Side-chain changes in a minibinder against an HTH asnC-type domain-containing protein

The target was the HTH asnC-type domain-containing protein from Thermoprotei.

Target sequence: MSEVDEKDLKILEVLQEEGGITFVELGKRLNMSPSTAYIRVRRLRQMGLIKKVVSIIDYQRLGYKVRAFIFVKVEPKKLEQVAKELSEIDNVLQIQDITGEPSLLVQVIARDNEHLAQILDHIGKIDGVLSTNTMIALRTLKESYRIKLT

Starting binder: HLTRGEKIQAALEEFQSNMAELPPDFSKLLAEEVAQAPGGRAARAIAEELAEDYEMFTQQIVDDYERQLEAAQ

Computed backbone of the complex, before any changes:
């Protein structure tokens, strides 16, 4: 981590927007040779600063019409077990260990309200889940996978 | 401002430079990473990954050269 320089930060900034950019184009943008860009990106992957490269999918157009945020109250001693079981549920996109009450914030994507109800029933049956409080997102007004790094 | 012929020559020179840098840069990278590898299995995995990346990288350089030639038309 401590050996990340300004050129590395500029590379990461570009990759947040264009994960599939070629090393030739990356090098042109940042005034470095393609092989230098490759070497730097490879090092950043090996350090774990680049975790993976994936596509962002428009789930709504694929028929996943409901996004929900579920506050899950968990027995204190069972937090790790509940989080592991939640991680195995399809359509769970994210699980956050949050401060305050409730203990976990879970983001899910579902086809419709009936499918969401099935997911909620599954979560409610997990040993250690005390209660859930579900908020359905009406619209996504901003969804960003980038911040300024330089 | 470059003429069509000057754009084509510049593209060729860039292609040649990028291709000439690949073998020594990848050899250095391989040597450095193998030296830090914890064992022969890890060293082999590094060599296999870099060989695949070398092929991908040569294709990117060729594709960019072809795009520059097309743009100069």
């Amino acid at each position: 981590m401590s050996e990340v320089d300004e050129k590395d930060l500029k590379i990461l900034e570009v990759l947040q927007e264009e994960g599939g950019i070629t090393f030739v184009e990356l090098g042109k943008r940042l005034n470095m040779s393609p092989s230098t860009a490759y070497i730097r990106v490879r090092r950043l992957r090996q350090m774990g600063l680049i975790k993976k490269v994936v596509s962002i999918i428009d789930y709504q157009r694929l028929g996943y019409k409901v996004r929900a945020f579920i506050f899950v109250k968990v027995e204190p001693k069972k937090l790790e077990q509940v989080a592991k079981e939640l991680s195995e549920i399809d359509n769970v996109l994210q699980i956050q260990d949050i401060t305050g009450e409730p203990s976990l914030l879970v983001q899910v994507i579902a086809r419709d309200n009936e499918h969401l109800a099935q997911i909620l029933d599954h979560i409610g049956k997990i040993d250690g889940v005390l209660s859930t409080n579900t908020m359905i997102a009406l619209r996504t007004l901003k969804e960003s996978y980038r911040i300024k790094l330089t | 401002h470059l003429t069509r012929g000057e754009k084509i020559q510049a593209a060729l020179e860039e292609f040649q430079s990028n291709m000439a840098e690949l073998p020594p840069d990848f050899s250095k990278l391989l040597a450095e990473e193998v030296a830090q590898a914890p064992g022969g299995r890890a060293a082999r995995a590094i060599a296999e990954e870099l060989a695949e990346d070398y092929e991908m990288f040569t294709q990117q350089i060729v594709d960019d050269y072809e795009r520059q030639l097309e743009a100069a038309q």

All structures and binding outcomes described here came from computed models of the complex, and none was measured.

1. One would expect the Phe57Tyr/Gln68Asn variant to bind far more weakly than the starting design, which remained the incumbent. Phe57, on the binder's second helix, had rested against target Phe23, Pro34, Ser35 and Tyr38, whereas Gln68 only grazed target Lys28. The variant could not be placed reliably on the target. An added hydroxyl may have been hard to accommodate in that largely nonpolar patch, although the two changes were not separated.

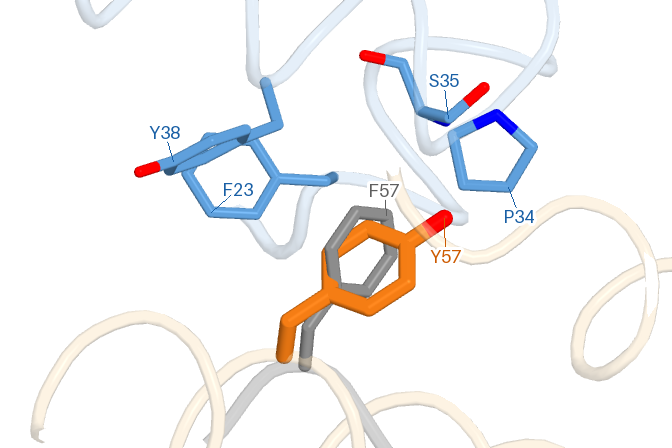
Phe57Tyr, with the old side chain in gray, the new one in orange, and target Phe23, Pro34, Ser35 and Tyr38 in blue. These views use one predicted model apiece and draw its polar contacts as dashes; only those that persist from model to model count as bonds in the text.

2. After Glu14Leu/Phe57Leu, predicted affinity was far lower than the incumbent's. Glu14, on the first helix, had formed a salt bridge with target Lys28, which leucine cannot do, and position 57 exchanged its aromatic ring for a smaller aliphatic group. No convincing complex emerged, so either change, or both, could have been responsible.

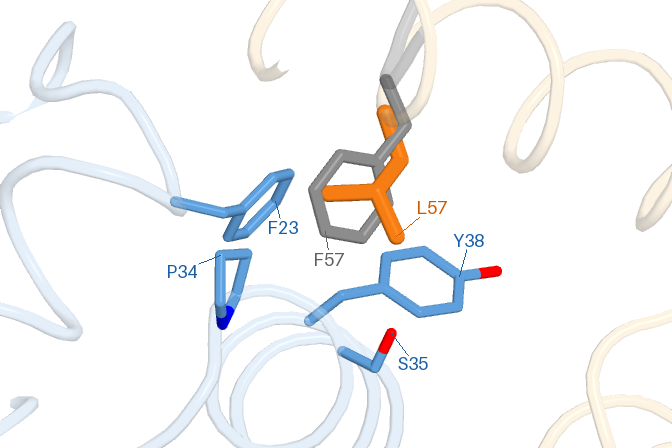
Phe57Leu beside target Phe23, Pro34, Ser35 and Tyr38.

3. Introducing Leu22Ser/Pro24Thr improved predicted binding, and this design became the incumbent. Neither first-helix position made a persistent contact with the target before or after, so the contacts did not explain the gain. Proline restricts the backbone and lacks an amide hydrogen, and replacing it may have helped the neighbouring binder residues Asp25 and Phe26 settle against the target.

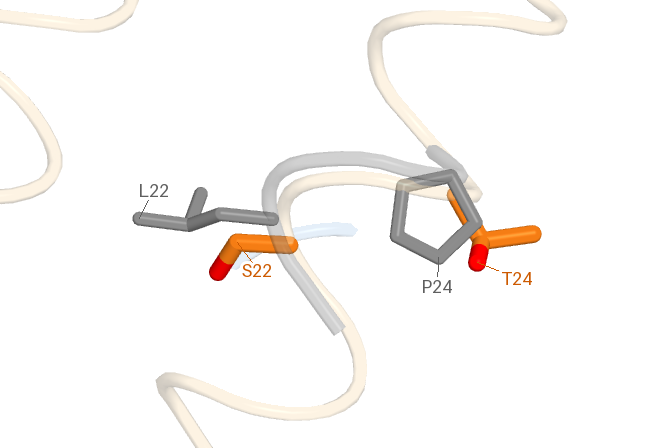
Leu22Ser/Pro24Thr, with no target residue near enough to be drawn.

4. The Glu49Ala/Leu50His variant would be expected to bind much more weakly than the incumbent. On the second helix, Glu49 had paired with target Arg42, while Leu50 lay against that arginine and target Tyr38. The variant had no dependable bound arrangement. Removing a negative charge while putting a polar ring at a hydrophobic contact plausibly deprived Arg42 of two kinds of support at once.

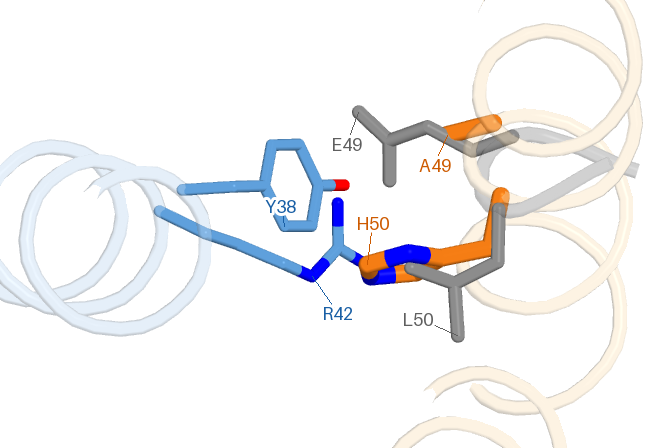
Glu49Ala/Leu50His laid onto the incumbent's pose, with target Tyr38 and Arg42.

5. With Glu33Leu/Phe57Leu, modelled affinity fell far below the incumbent's. Glu33, on the first helix, had leaned on target Arg42, formed a salt bridge with it and hydrogen-bonded to target Gln46; Leu33 scarcely reached either. Leu57 retained target Phe23, Pro34 and Ser35 but lost Tyr38, and binder Ile61 gained a contact with Pro34. The lost polar interactions were a likely cost, but this design alone could not distinguish that from the loss of the ring.

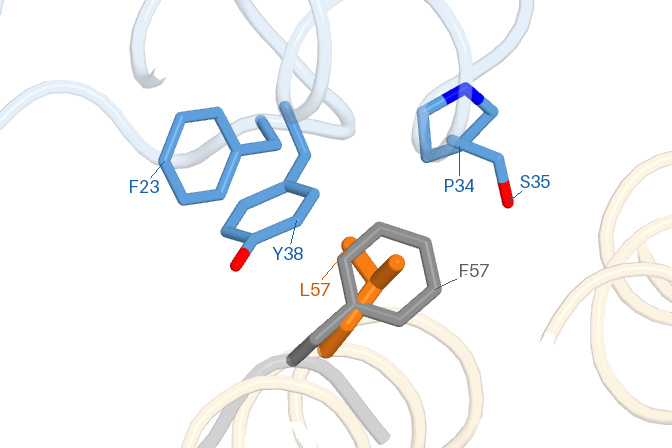
Phe57Leu among target Phe23, Pro34, Ser35 and Tyr38.

6. Making Glu14Asp/Glu49Lys brought a decline in predicted binding, and the incumbent stayed. Both positions lost a salt bridge. The shorter Asp14 only brushed target Lys28, and Lys49 hardly met target Arg42, whose positive charge it now shared. Insufficient reach and charge repulsion were both reasonable explanations.

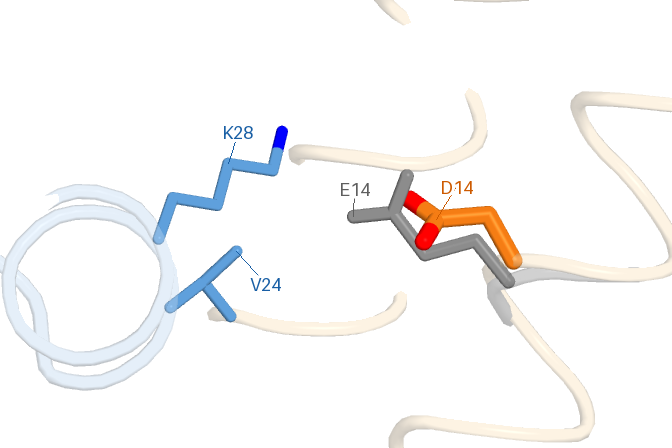
Glu14Asp near target Val24 and Lys28.

7. One would expect Asp25Lys/Leu29Met to bind about as tightly as the incumbent, and the pair was not carried forward. On the first helix, Lys25 still lay against target Ser35 and Ile39, but hydrogen-bonded to target Thr36 instead of Ser35, which found a new partner in binder Glu21. Met29 kept the leucine's contacts with target Tyr38 and Ile39 and added Arg42. This region appeared able to rearrange with little net effect.

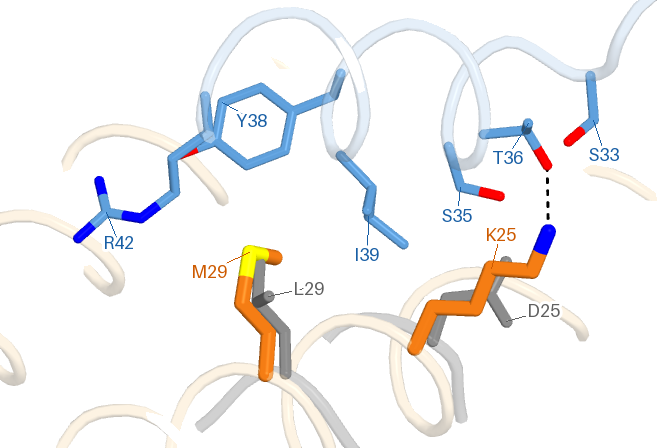
Asp25Lys/Leu29Met with target Ser33, Ser35, Thr36, Tyr38, Ile39 and Arg42.

8. After Glu33Tyr/Ile61Tyr, computed affinity was much lower than the incumbent's, and the binder's placement became uncertain. Tyrosine could not supply the charge that Glu33 had offered target Arg42. On the second helix, Ile61 had touched target Val24, where a large ring might also have been difficult to fit.

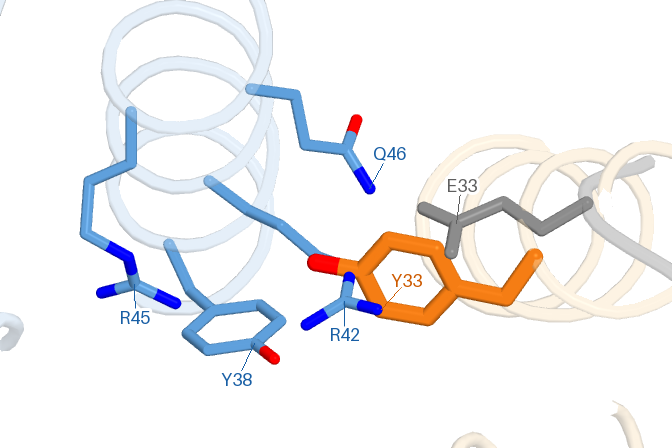
Glu33Tyr laid onto the incumbent's pose, with target Tyr38, Arg42, Arg45 and Gln46.

9. Introducing Thr24Pro/Phe57Val produced a steep decline in predicted binding, and both changes were dropped. The first restored a proline at a binder position with no lasting target contact. The second left a short, branched side chain where phenylalanine had spanned target Phe23, Pro34, Ser35 and Tyr38. Valine may have been too small for that space, but there was no trustworthy complex in which to check.

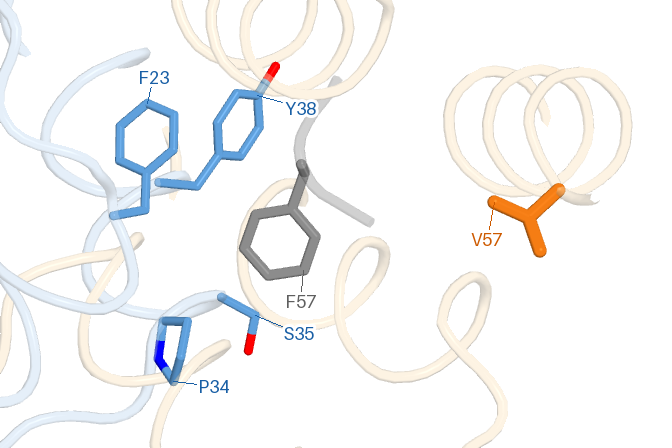
Phe57Val superposed on the incumbent's pose, with target Phe23, Pro34, Ser35 and Tyr38.

10. Compared with the incumbent, Glu14Asp/Glu33Phe would be expected to bind far more weakly. The model settled on no clear binding mode. Phenylalanine could reproduce neither the salt bridge from Glu33 to target Arg42 nor its hydrogen bond to target Gln46, and Asp14 may again have fallen short of target Lys28.

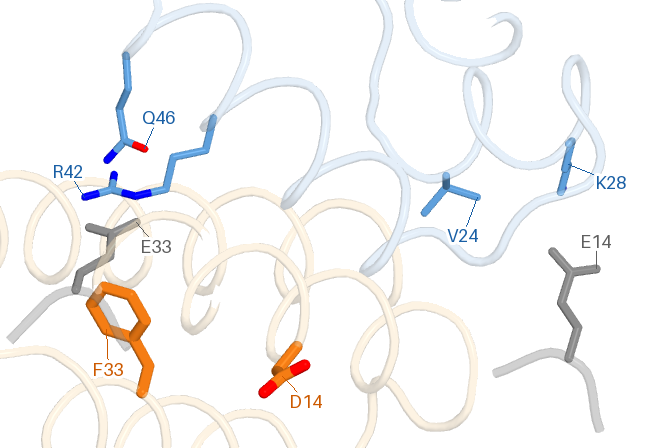
Glu14Asp/Glu33Phe laid onto the incumbent's pose, with target Val24, Lys28, Arg42 and Gln46.

11. After Glu33Asp/Asp64Glu, predicted affinity was lower, leaving the incumbent in place. Asp33 preserved the salt bridge to target Arg42 and the hydrogen bond to target Gln46, but no longer packed against the arginine. On the second helix, Glu64 touched target Val24 and paired with target Lys28 just as aspartate had. Since both charges were conserved, side-chain length seemed to matter at one or both sites.

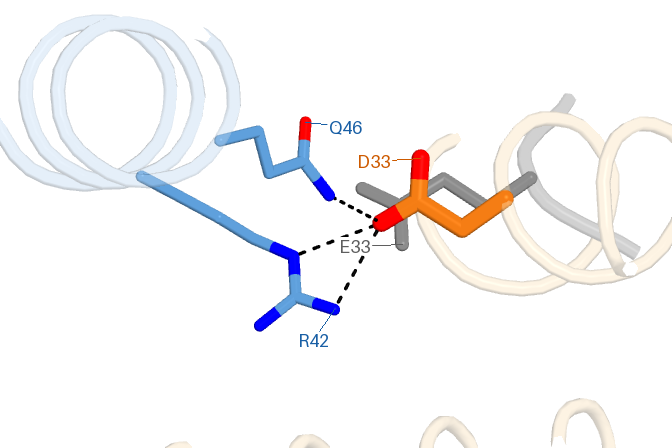
Glu33Asp beside target Arg42 and Gln46.

12. Putting in Phe26Leu/Asp64Tyr weakened modelled binding, and neither change was kept. Leu26, on the first helix, still met target Tyr38, although binder Leu29 lost its contact with that ring. Tyr64 rested on target Val24 and Lys28 without the former salt bridge, and binder Ile61 picked up target Pro34. Thinner packing around Tyr38 or the missing charge pair could have accounted for the decline.

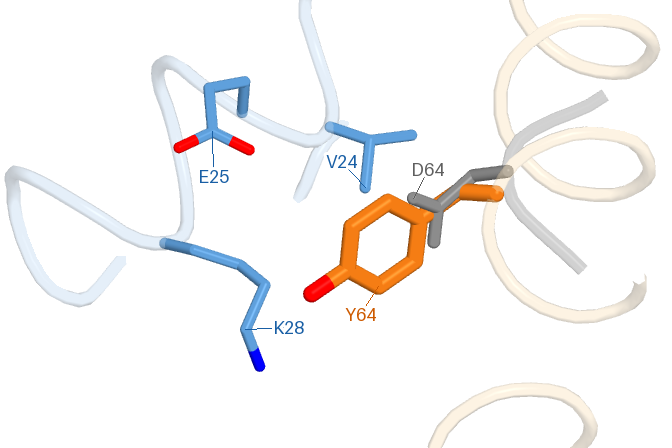
Asp64Tyr with target Val24, Glu25 and Lys28.

13. One would expect Leu50Ile/Val62Thr to bind more tightly than the incumbent, which it replaced. Leu50 had contacted target Tyr38 and Arg42, whereas Ile50 retained only Arg42. Position 62, also on the second helix, had no stable target contact as either residue. The contacts therefore offered no obvious explanation, and the benefit may have lain in how the binder's own helices fitted together.

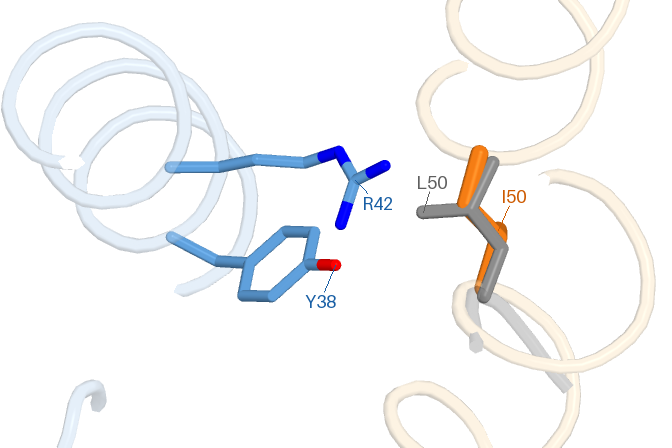
Leu50Ile beside target Tyr38 and Arg42.

14. Following Glu21Tyr/Leu29Lys, predicted affinity was far below that of the new incumbent, with no well-defined complex. On the first helix, Glu21 had only skimmed target Ser33, while Leu29 had lain against target Tyr38 and Ile39. A charge on that hydrophobic surface was a plausible liability, given that methionine had been tolerated there, but the bulky Tyr21 could also have contributed.

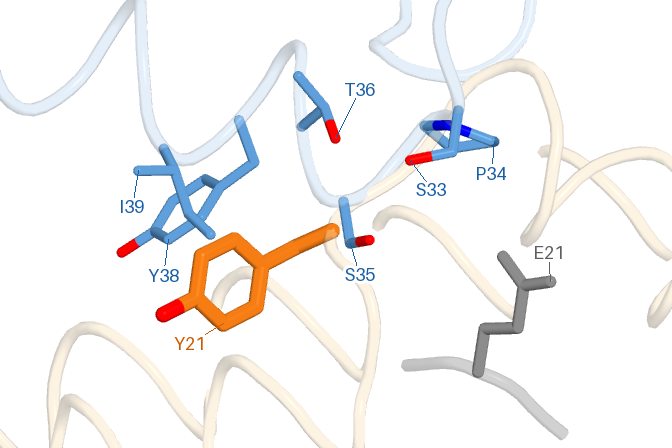
Glu21Tyr laid onto the incumbent's pose, with target Ser33, Pro34, Ser35, Thr36, Tyr38 and Ile39.

15. Introducing Glu49Asn/Asp53Glu gave a decline in computed binding, so the incumbent stood. Asn49 lost the salt bridge to target Arg42. Nearby on the second helix, Glu53 preserved the aspartate's packing and hydrogen bond with target Tyr38 and its salt bridge with Arg42, and now also lay along the arginine. However, binder Glu33 and Ile50 stopped packing against Arg42, and Leu29 came away from Tyr38. New hydrogen bonds from binder Glu21 and Asp25 to target Ser33 and Thr36, respectively, and a contact from Ile61 to target Pro34, apparently did not compensate.

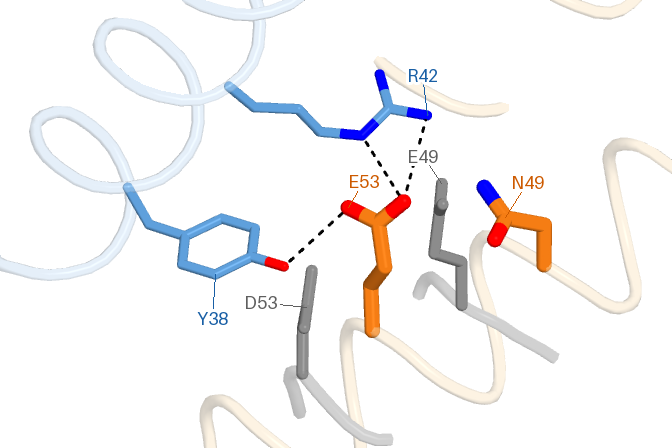
Glu49Asn/Asp53Glu with target Tyr38 and Arg42.

16. The Pro23Ala/Phe57Leu variant would be expected to bind more tightly, and it became the incumbent. Binder position 23 made no sustained target contact either way, and Leu57 held target Phe23, Pro34 and Ser35 while giving up Tyr38. Binder Glu21 gained hydrogen bonds to target Ser33 and Thr36, and Asp25 gained packing against target Ile39. Removing the proline may have let the first helix seat better, though neither change was isolated. Leucine was evidently acceptable at 57 here, suggesting that designs 2 and 5 had suffered from their accompanying changes or their different backgrounds.

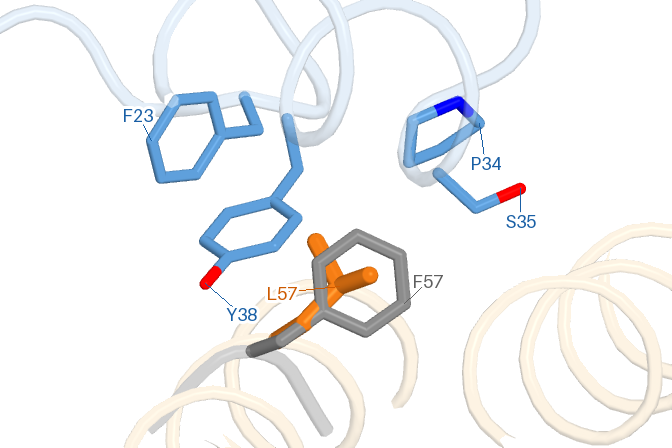
Phe57Leu with target Phe23, Pro34, Ser35 and Tyr38.

17. After Asp25Asn/Asp64Gln, predicted affinity was essentially the same, and the incumbent was retained. Asn25 kept the hydrogen bond to target Ser35 and the contact with target Ile39, while binder Glu21 lost its bond to target Thr36. Gln64 stayed against target Val24 but gave up the salt bridge to Lys28. Neither negative charge seemed essential in this background, which made charge loss alone a less persuasive explanation for design 12.

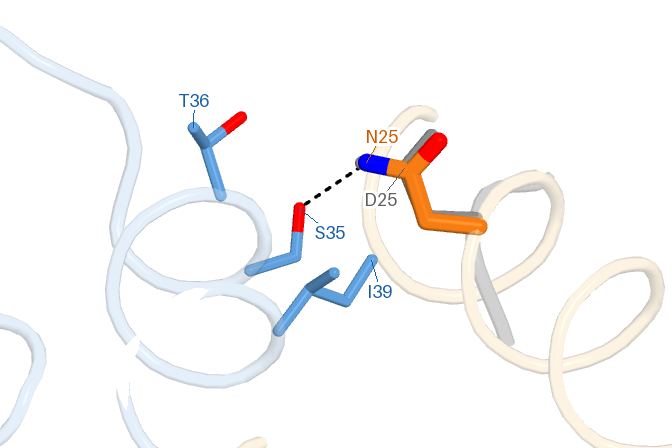
Asp25Asn near target Ser35, Thr36 and Ile39.

18. Making Glu33Lys/Ile50Val reduced predicted binding, and the pair was discarded. Lys33 still hydrogen-bonded to target Gln46, but put a like charge in place of the salt bridge to target Arg42. The smaller Val50 barely reached that arginine, against which isoleucine had packed. Both changes thus withdrew contacts from the same target residue, which probably explained the loss.

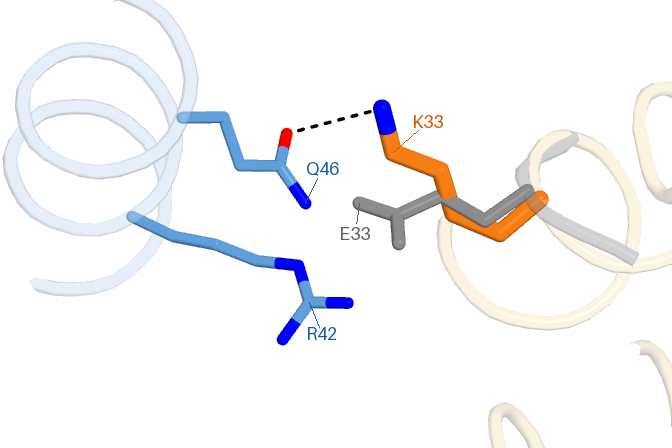
Glu33Lys beside target Arg42 and Gln46.

The best design overall was design 16, carrying Leu22Ser/Pro23Ala/Pro24Thr/Leu50Ile/Phe57Leu/Val62Thr. It was predicted to bind far better than the starting design, and its interface was modelled with confidence.

Final binder: HLTRGEKIQAALEEFQSNMAESATDFSKLLAEEVAQAPGGRAARAIAEEIAEDYEMLTQQITDDYERQLEAAQ

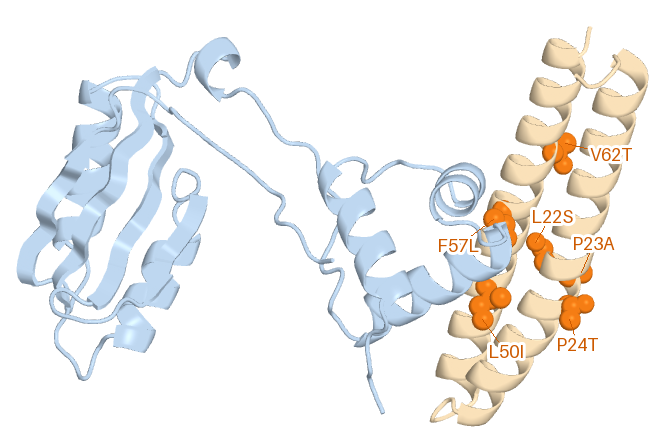
The whole final complex, with the target in pale blue, the binder in pale orange and the side chains that differ from the start as orange spheres.

Taken together, the predictions favored a binder that surrounded target Arg42 with acidic and aliphatic side chains. Glu33, Glu49 and Asp53 supplied the salt bridges, and Leu29 and Ile50 the packing. Glu33 also hydrogen-bonded to target Gln46, and Asp53 to target Tyr38, whose ring lay against binder Phe26. Every design that altered Glu33 or Glu49 was predicted to bind less well, although each carried a second change.

At target Phe23 and Pro34, the models favored hydrophobic side chains of moderate to large size: Met56, leucine or phenylalanine at 57, and Ile61. Binder Asn18 also touched Pro34, while Gln60 lay against target Thr22 and hydrogen-bonded to the Phe23 backbone. Polar residues at binder positions 21 and 25 suited target Ser33, Ser35 and Thr36. There was some latitude at 25, and also at 64, where aspartate or glutamine could sit against target Val24.

The predictions also favored the designs that replaced the first-helix prolines at 23 and 24, away from direct contact. With the caution that all changes came in pairs, they argued against neutral or positive residues at 33 and 49, histidine or valine at 50, lysine at 29, and tyrosine or valine at 57.